User: A phenylalanine sits on a strand, with a loop and a helix nearby, at a site on an IS110 family transposase from Pseudomonas. How does a nanobody meet it?

The target sequence, possibly a single domain: MISYFVGLDVSKATLDVGFLPESIPQFQVRNDSEGFAQLIACLNELEVERVLLEATGGYERAVFKALRLEGLNVVRVNPRRCRDYASAMGKIAKTDKIDAQMLARFARDFEDCRR

The starting nanobody: EVQLQASGGGLVQAGGSLRLSCAASGRTSFIIGFAWFRQAPGKEREFVTAIQRTGTSTSYTDSVKGRFTISRDNAKNTVYLEMNSLKPEDTAVYYCATAFRVLDDGDYKPSSFAYWGQGTQVTVSS

Predicted structure:
């Protein structure tokens, strides 16, 4: 019944994972194959409508591929779109950096013709 | 939520051994790491050892290196502490704890851990 929207804040070493609804606490895994397996195990326990992440210069490529291979609805968006969304949502000092929770909200509000 | 149940404590003579267990239940797939802390009477809760949920990374406080071994059984969502060559100074309530994020040496403070067990008493007689 409840569907989740997921935001991934990708760094070189780690992935921060945020959820909407916020009934699931944020967590962090390594940005490597073991971290991907743990992330996938967590997401497979949930009804996930969409996963959204920024296209940030290559650190996101491996996790994006891993989630796609699992059949998850994962979307990469350019950083400008993420920043425009954050500005439109009126997030203040907490939006100088786009975090996993903002990306989860964008995953909910994302509209695209893409499958 | 996560619930943690620690067990295996008891009374043992100096030089003896004990094995502690900590079983996790609930939303355990979000656990990223496990740790053991201990608290002696009148003292602050102190870090003993930690293990990541995946990989081989472990950490130990200096006073237990070579004597204590942390291990995990991910299928049972259980972490273990093998304690050998026990000393009276090891007497404490031992607590297990979980983290939802990757930890480094600076993160081994009680405030870095999300869920805690009730604790199990270890008493080492001289």
């Amino acid at each position: 019944m409840i569907s989740y929207f997921v935001g991934l804040d990708v760094s070189k070493a780690t992935l921060d994972v945020g959820f909407l609804p916020e009934s699931i606490p944020q967590f962090q895994v390594r940005n490597d194959s073991e971290g991907f397996a743990q992330l996938i195990a967590c997401l497979n326990e949930l009804e996930v409508e969409r996963v959204l992440l920024e296209a940030t210069g290559g650190y996101e490529r491996a996790v994006f591929k891993a989630l796609r291979l699992e059949g998850l609805n994962v979307v990469r968006v350019n950083p400008r779109r993420c920043r425009d969304y954050a500005s439109a949502m009126g997030k203040i000092a907490k939006t100088d950096k786009i975090d996993a929770q903002m990306l989860a909200r964008f995953a909910r509000d994302f509209e695209d013709c893409r499958r | 939520e996560v619930q943690l149940q620690a067990s295996g404590g008891g009374l043992v003579q100096a030089g003896g051994s004990l094995r502690l267990s900590c079983a996790a239940s609930g939303r355990t797939s979000f656990i990223i790491g496990f740790a053991w802390f201990r608290q002696a009477p009148g003292k602050e809760r102190e870090f003993v050892t930690a293990i990541q949920r995946t990989g081989t990374s472990t950490s130990y406080t200096d006073s237990v290196k070579g004597r204590f071994t942390i291990s995990r059984d991910n299928a049972k969502n259980t972490v273990y502490l093998e304690m050998n060559s026990l000393k009276p100074e090891d007497t404490a309530v031992y607590y297990c704890a979980t983290a939802f994020r990757v930890l480094d040496d600076g993160d081994y403070k009680p405030s870095s851990f999300a869920y805690w067990g009730q604790g199990t008493q270890v008493t080492v007689s001289s």

Advisor: Binder Phe30 in CDR1 and Phe100 in CDR3 both rest against that residue, target Phe27, while CDR2 reaches target Glu34 on the helix. Numbering is sequential along each chain, not by an antibody scheme. All structures and binding effects here are predicted rather than measured.

User: Would G55A+R101Y+V102R tighten or loosen the grip on the target?

Advisor: Loosen it greatly, by prediction. In the baseline, our best design so far, binder Gly55 hydrogen-bonds through its backbone to target Glu34, binder Arg101 touches target Gln28, and binder Val102 lies along target Gln28, Val29 and Arg30. The variant has no reliable pose. Arginine beside target Arg30 may be repelled, but no substitution is isolated.

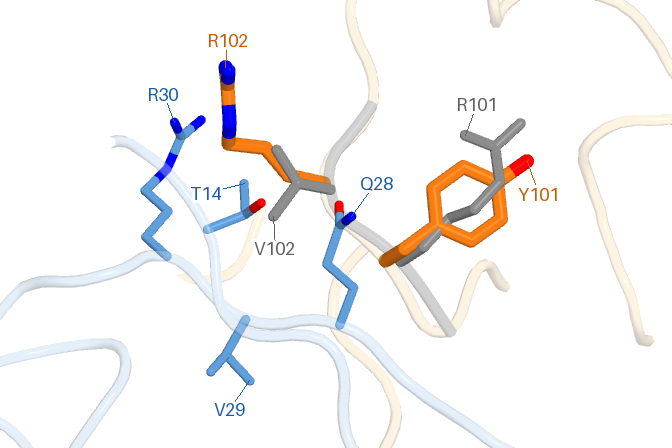
V102R and R101Y overlaid on the earlier pose near target Gln28, Val29 and Arg30, with old side chains gray, new ones orange and target residues blue. These views use one predicted model apiece and draw its polar contacts as dashes; the description keeps to bonds found in a majority of the models.

User: What would you expect from T54R+G55D+F100I?

Advisor: Expect weaker binding, with no dependable pose. Binder Thr54 and Gly55 sit by target Glu34, which might repel an aspartate. Binder Phe100 covers target Pro25 and Phe27 and pairs backbones with target Gln28; isoleucine may cover that surface less well.

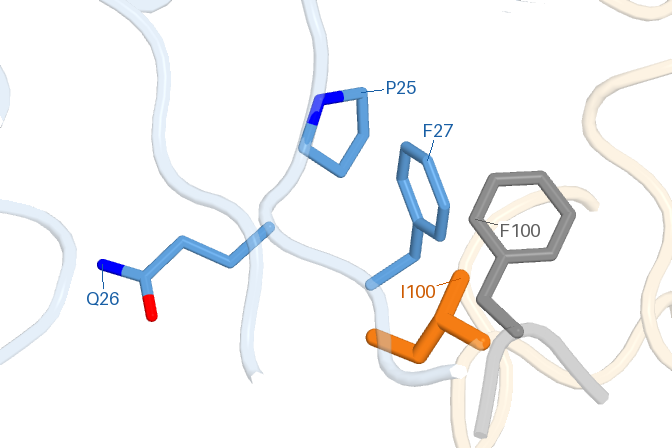
F100I beside target Pro25, Gln26 and Phe27.

User: Should F30D bind worse than the baseline?

Advisor: Yes, far worse in the prediction, and its placement is uncertain. Binder Phe30 nestles among target Ile24, Phe27 and Cys42. Aspartate probably pays heavily to shed water in such a hydrophobic patch.

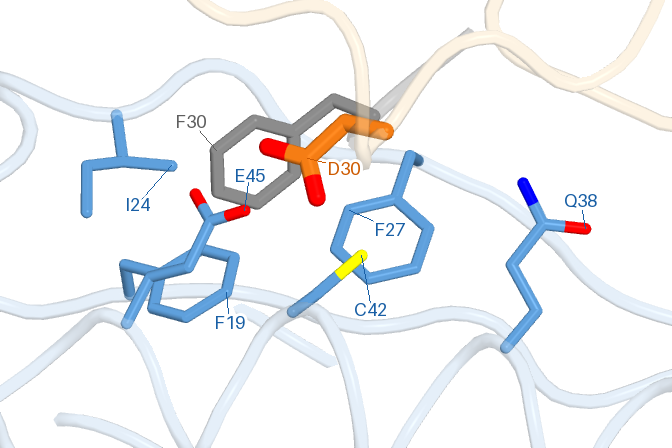
F30D overlaid on the earlier pose near target Ile24, Phe27 and Cys42.

User: Tell me if S29T+F30L+Q52E compromises binding.

Advisor: It doesn't; predicted binding strengthens. Binder Thr29 keeps serine's hydrogen bond to target Glu45 and adds contact with target Ala41 and Cys42, plausibly through its extra methyl. Binder Leu30 stays against target Ile24 and Phe27, trading Cys42 for Pro25. In CDR2, binder Glu52 forms a salt bridge with target Arg30, which glutamine only grazed. Any of these could contribute, and all enter the baseline.

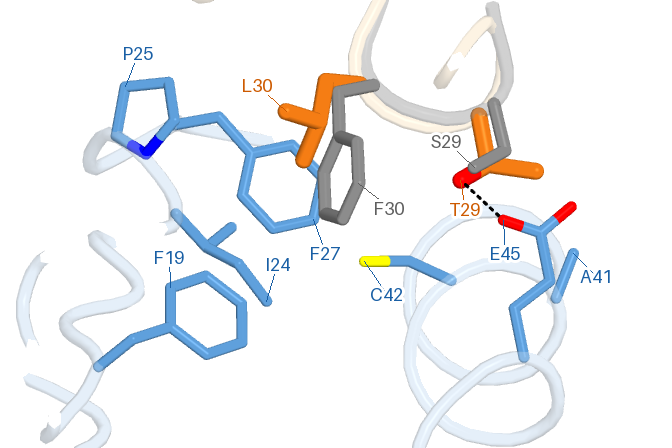
F30L and S29T among target Ile24, Pro25, Phe27, Ala41, Cys42 and Glu45.

User: Estimate whether R27Y+T29R+R101W improves, impairs or maintains binding.

Advisor: It likely impairs it severely, leaving no trustworthy pose. Binder Arg27 in CDR1 touches target Ile24, Thr29 fits against the helix, and Arg101 here has a salt bridge to target Asp16. Tryptophan cannot keep that bridge, and arginine may be too long for threonine's place.

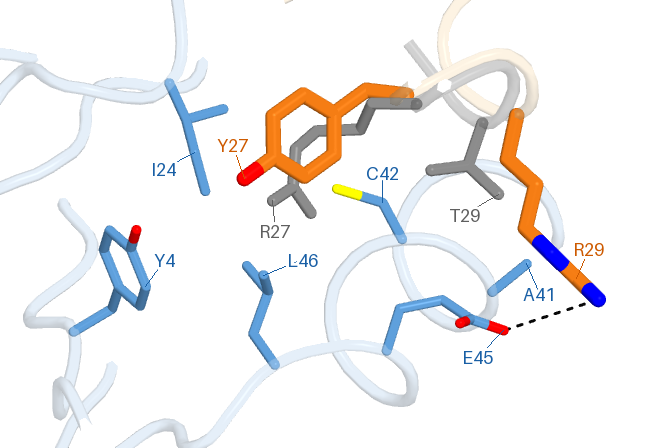
T29R and R27Y near target Ile24, Ala41, Cys42 and Glu45.

User: Is binding gained or reduced with L30W+G55R+F100L?

Advisor: Neither; it is predicted to be about unchanged. Binder Trp30 reaches further, to target Phe19, Cys42 and Leu46, and hydrogen-bonds to Glu45. Binder Leu100 keeps phenylalanine's contacts. Binder Arg55 forms a salt bridge with target Asp32 but approaches the like-charged target Arg30, and binder Ile32 loses target Phe27 and Gln28. Gains and losses may cancel, and the baseline stays.

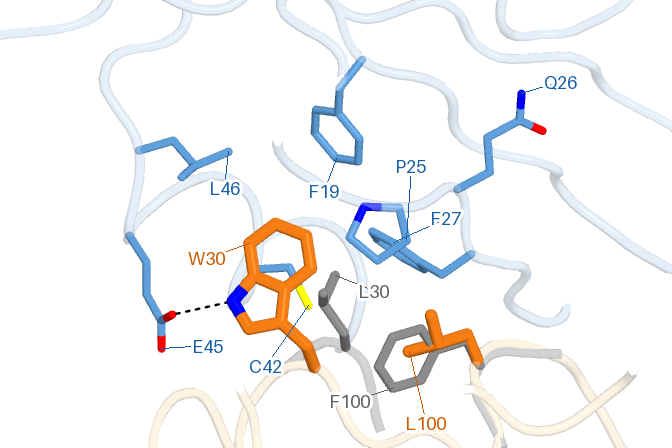
L30W and F100L near target Phe19, Pro25, Phe27, Cys42 and Leu46.

User: Would L30A tighten or loosen the grip?

Advisor: Loosen it sharply, the prediction says. Binder Ala30 still touches target Pro25 and Phe27 but no longer reaches Ile24, and neighboring binder Thr29 loses target Ala41 and its hydrogen bond to Glu45. Hydrophobic bulk here seems both to fill the patch and to steady the loop.

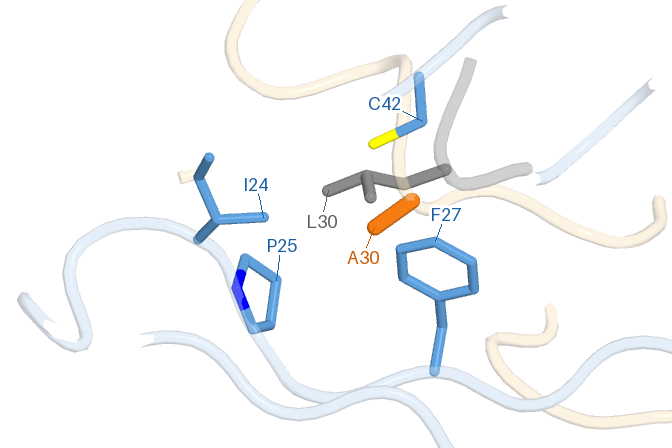
L30A beside target Ile24, Pro25, Phe27 and Cys42.

User: What would you expect from T29R+E52W+R53S?

Advisor: Expect much weaker binding, with no well-defined pose. Binder Thr29 is again replaced at the helix, and tryptophan cannot supply binder Glu52's salt bridge to target Arg30. Binder Arg53 only skims target Gln38, so the other changes are likelier causes.

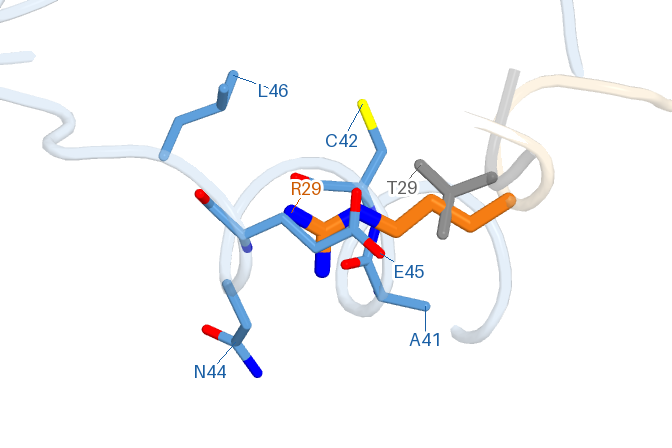
T29R overlaid on the earlier pose near target Ala41, Cys42 and Glu45.

User: Should I32V bind worse than the baseline?

Advisor: No, it is predicted to bind better. Binder Ile32 in CDR1 presses against target Phe27, Gln28 and Gln38, whereas the shorter valine just brushes them and target Val29. The contacts don't explain the gain, though relief of crowding is possible. Val32 joins the baseline.

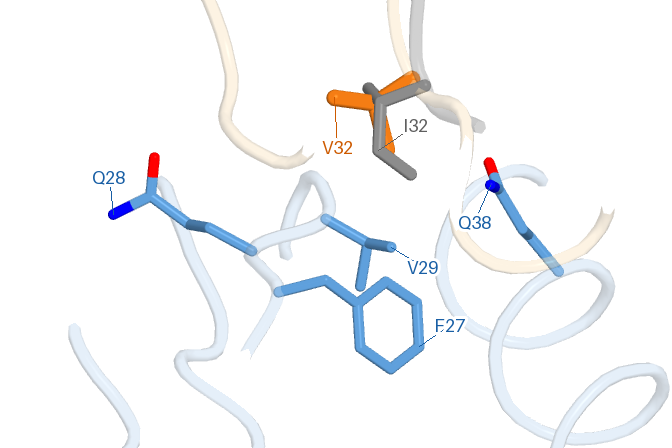
I32V near target Phe27, Gln28, Val29 and Gln38.

User: Tell me if R53H+R101H+L103E compromises binding.

Advisor: Yes, predicted binding is badly compromised, and no firm pose emerges. Binder Arg53 grazes target Gln38, binder Arg101 touches target Gln28, and binder Leu103 in CDR3 has no lasting contact. These modest contacts don't account for so large a loss, though the shift toward negative charge might matter.

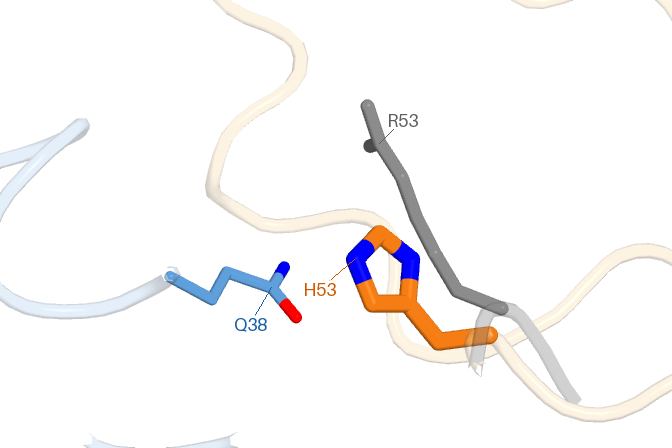
R53H overlaid on the earlier pose beside target Gln38.

User: Estimate whether G33A+T54N+R101K improves, impairs or maintains binding.

Advisor: It likely improves it. Binder Asn54 keeps threonine's contact with target Glu34 and adds a hydrogen bond to target Gln38, a natural partner for an amide. Binder position 33 has no steady target contact as glycine or alanine, while binder Lys101 and Val102 ease away from target Gln28. The new bond is a plausible cause, though not isolated. All three substitutions carry forward.

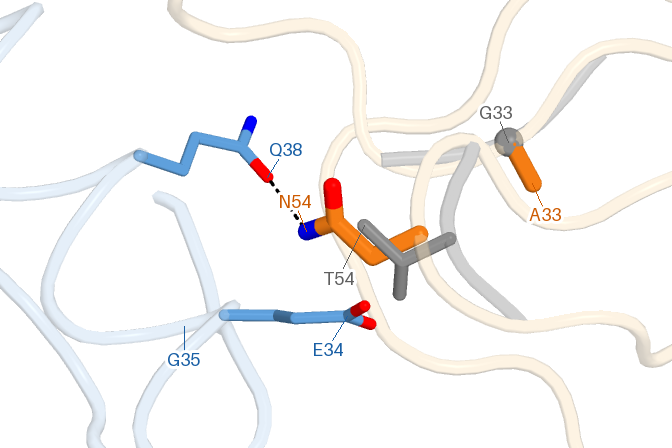
T54N and G33A near target Glu34, Gly35 and Gln38.

User: Is binding gained or reduced with L30R+R53W+F100M?

Advisor: Greatly reduced, by prediction, with no credible pose. Binder Leu30 and Phe100 both cover target Pro25 and Phe27, and arginine would bring a charge to that nonpolar surface. This echoes F30D, although methionine, or tryptophan at binder position 53 near target Gln38, may share the blame.

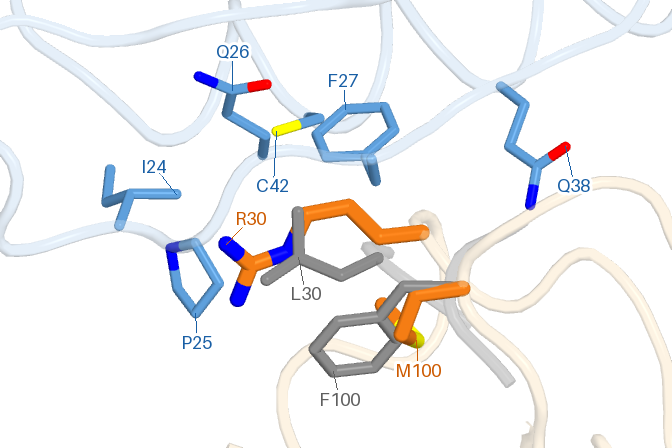
L30R and F100M near target Ile24, Pro25, Phe27 and Cys42.

User: Would T29Y+N54Y+F100N tighten or loosen the grip?

Advisor: Loosen it considerably, as modelled. Binder Tyr29 loses target Ala41 and the hydrogen bond to Glu45. Binder Tyr54 touches target Gln38 without hydrogen-bonding, and binder Asn100 keeps the backbone pairing but loses target Pro25. Binder Arg27 and Leu30 also leave target Ile24, suggesting a widely disturbed fit.

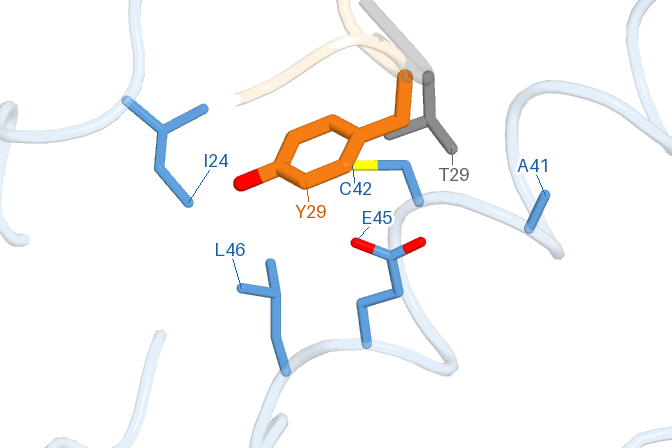
T29Y near target Ala41, Cys42 and Glu45.

User: What would you expect from L30H?

Advisor: Expect weaker binding. Binder His30 gains target Phe19 and a hydrogen bond to the backbone of target Pro25, but gives up Ile24, while binder Thr29 loses target Glu45. As with alanine, both contacts go together, and the polar ring's new bond apparently does not compensate.

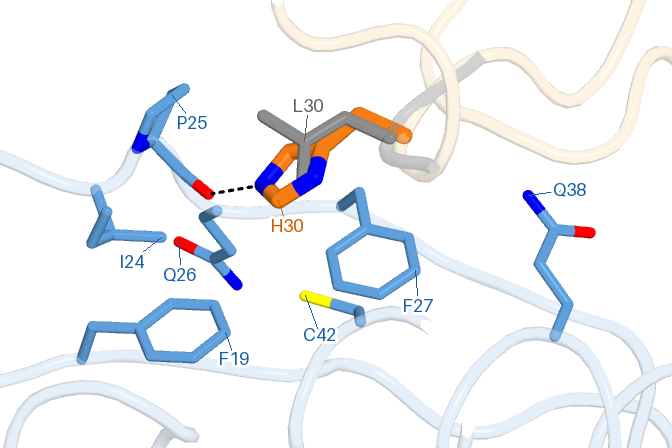
L30H among target Phe19, Ile24, Pro25 and Phe27.

User: Should V32H+R53N+V102I bind worse than the baseline?

Advisor: Yes, far worse by prediction, and the pose is unresolved. Binder Val32 and Arg53 touch the target only lightly, while binder Val102 hydrogen-bonds through its backbone to target Gln28 and lies against target Val29 and Arg30. Enlarging both valines may crowd the strand, but this round cannot separate the effects.

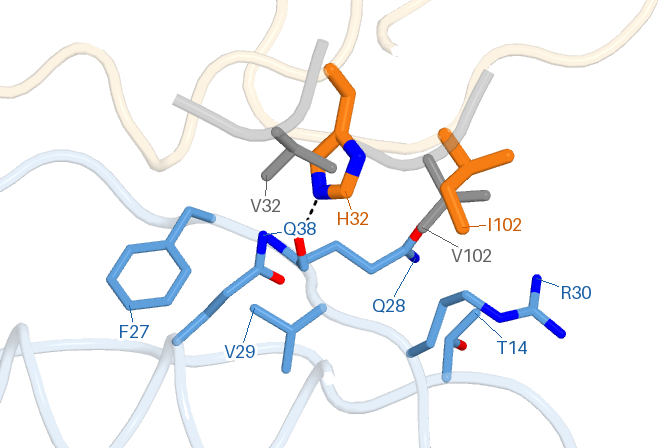
V102I and V32H near target Phe27, Gln28, Val29, Arg30 and Gln38.

User: Tell me if I31A+F100N+V102P compromises binding.

Advisor: Yes, predicted binding falls steeply. Binder Ala31 in CDR1 keeps isoleucine's backbone hydrogen bond to target Gln38, but binder Asn100 again loses target Pro25. Binder Pro102 still lies along the strand yet loses the hydrogen bond to target Gln28, consistent with proline lacking a backbone NH. Both CDR3 changes plausibly hurt.

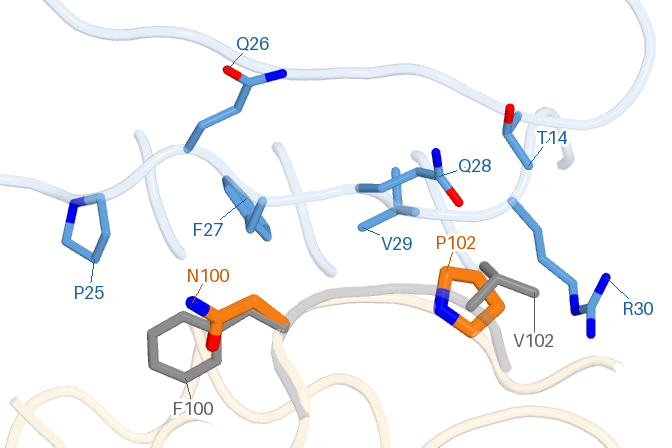
V102P and F100N along target Pro25, Phe27, Gln28, Val29 and Arg30.

User: Estimate whether T29V+N54L+G55D improves, impairs or maintains binding.

Advisor: It likely impairs it greatly. Binder Val29 keeps threonine's shape and packing, but without the hydroxyl it cannot hydrogen-bond to target Glu45. Binder Leu54 likewise loses the bond to target Gln38. Binder Asp55 gains a salt bridge with target Arg30, but sits close to the like-charged Glu34, to which glycine's backbone was bonded. Packing alone seems unable to replace these polar contacts.

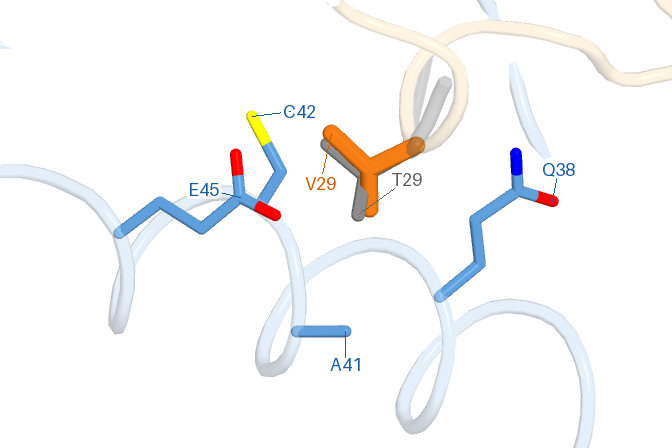
T29V beside target Gln38, Ala41, Cys42 and Glu45.

User: Which design comes out best, and what does this target want?

Advisor: The best carries S29T+F30L+I32V+G33A+Q52E+T54N+R101K. It has a confidently modelled interface and is predicted to bind far better than the start.

Its sequence is: EVQLQASGGGLVQAGGSLRLSCAASGRTTLIVAFAWFRQAPGKEREFVTAIERNGTSTSYTDSVKGRFTISRDNAKNTVYLEMNSLKPEDTAVYYCATAFKVLDDGDYKPSSFAYWGQGTQVTVSS

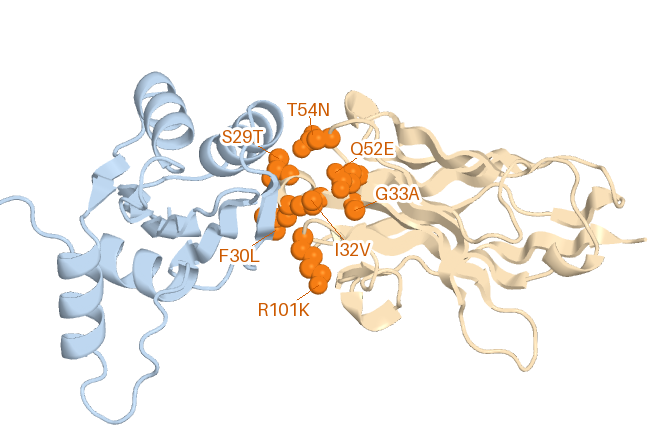
The whole final complex, with the target pale blue, the binder pale orange and side chains that differ from the start as orange spheres.

The predictions favor hydrophobic cover over target Ile24, Pro25 and Phe27, supplied by binder Leu30 and Phe100. Tryptophan and leucine, respectively, are tolerated there in one combination. Along the target strand, they favor backbone hydrogen bonds from binder Phe100 and Val102 to Gln28, with a compact valine at binder position 32.

Around that core, they favor matched polar groups: binder Thr29's small hydroxyl side chain for target Glu45, binder Asn54's amide for target Gln38, and binder Glu52's acid for target Arg30. Binder Arg27 adds a salt bridge to target Glu45, while the backbones of binder Ile31 and Gly55 hold target Gln38 and Glu34.

The clearest things to avoid are aspartate, alanine and histidine at binder position 30, each tested alone. Combined substitutions also caution, less certainly, against a bulky or hydroxyl-free residue at binder position 29, aspartate at 55, asparagine at 100 and proline at 102.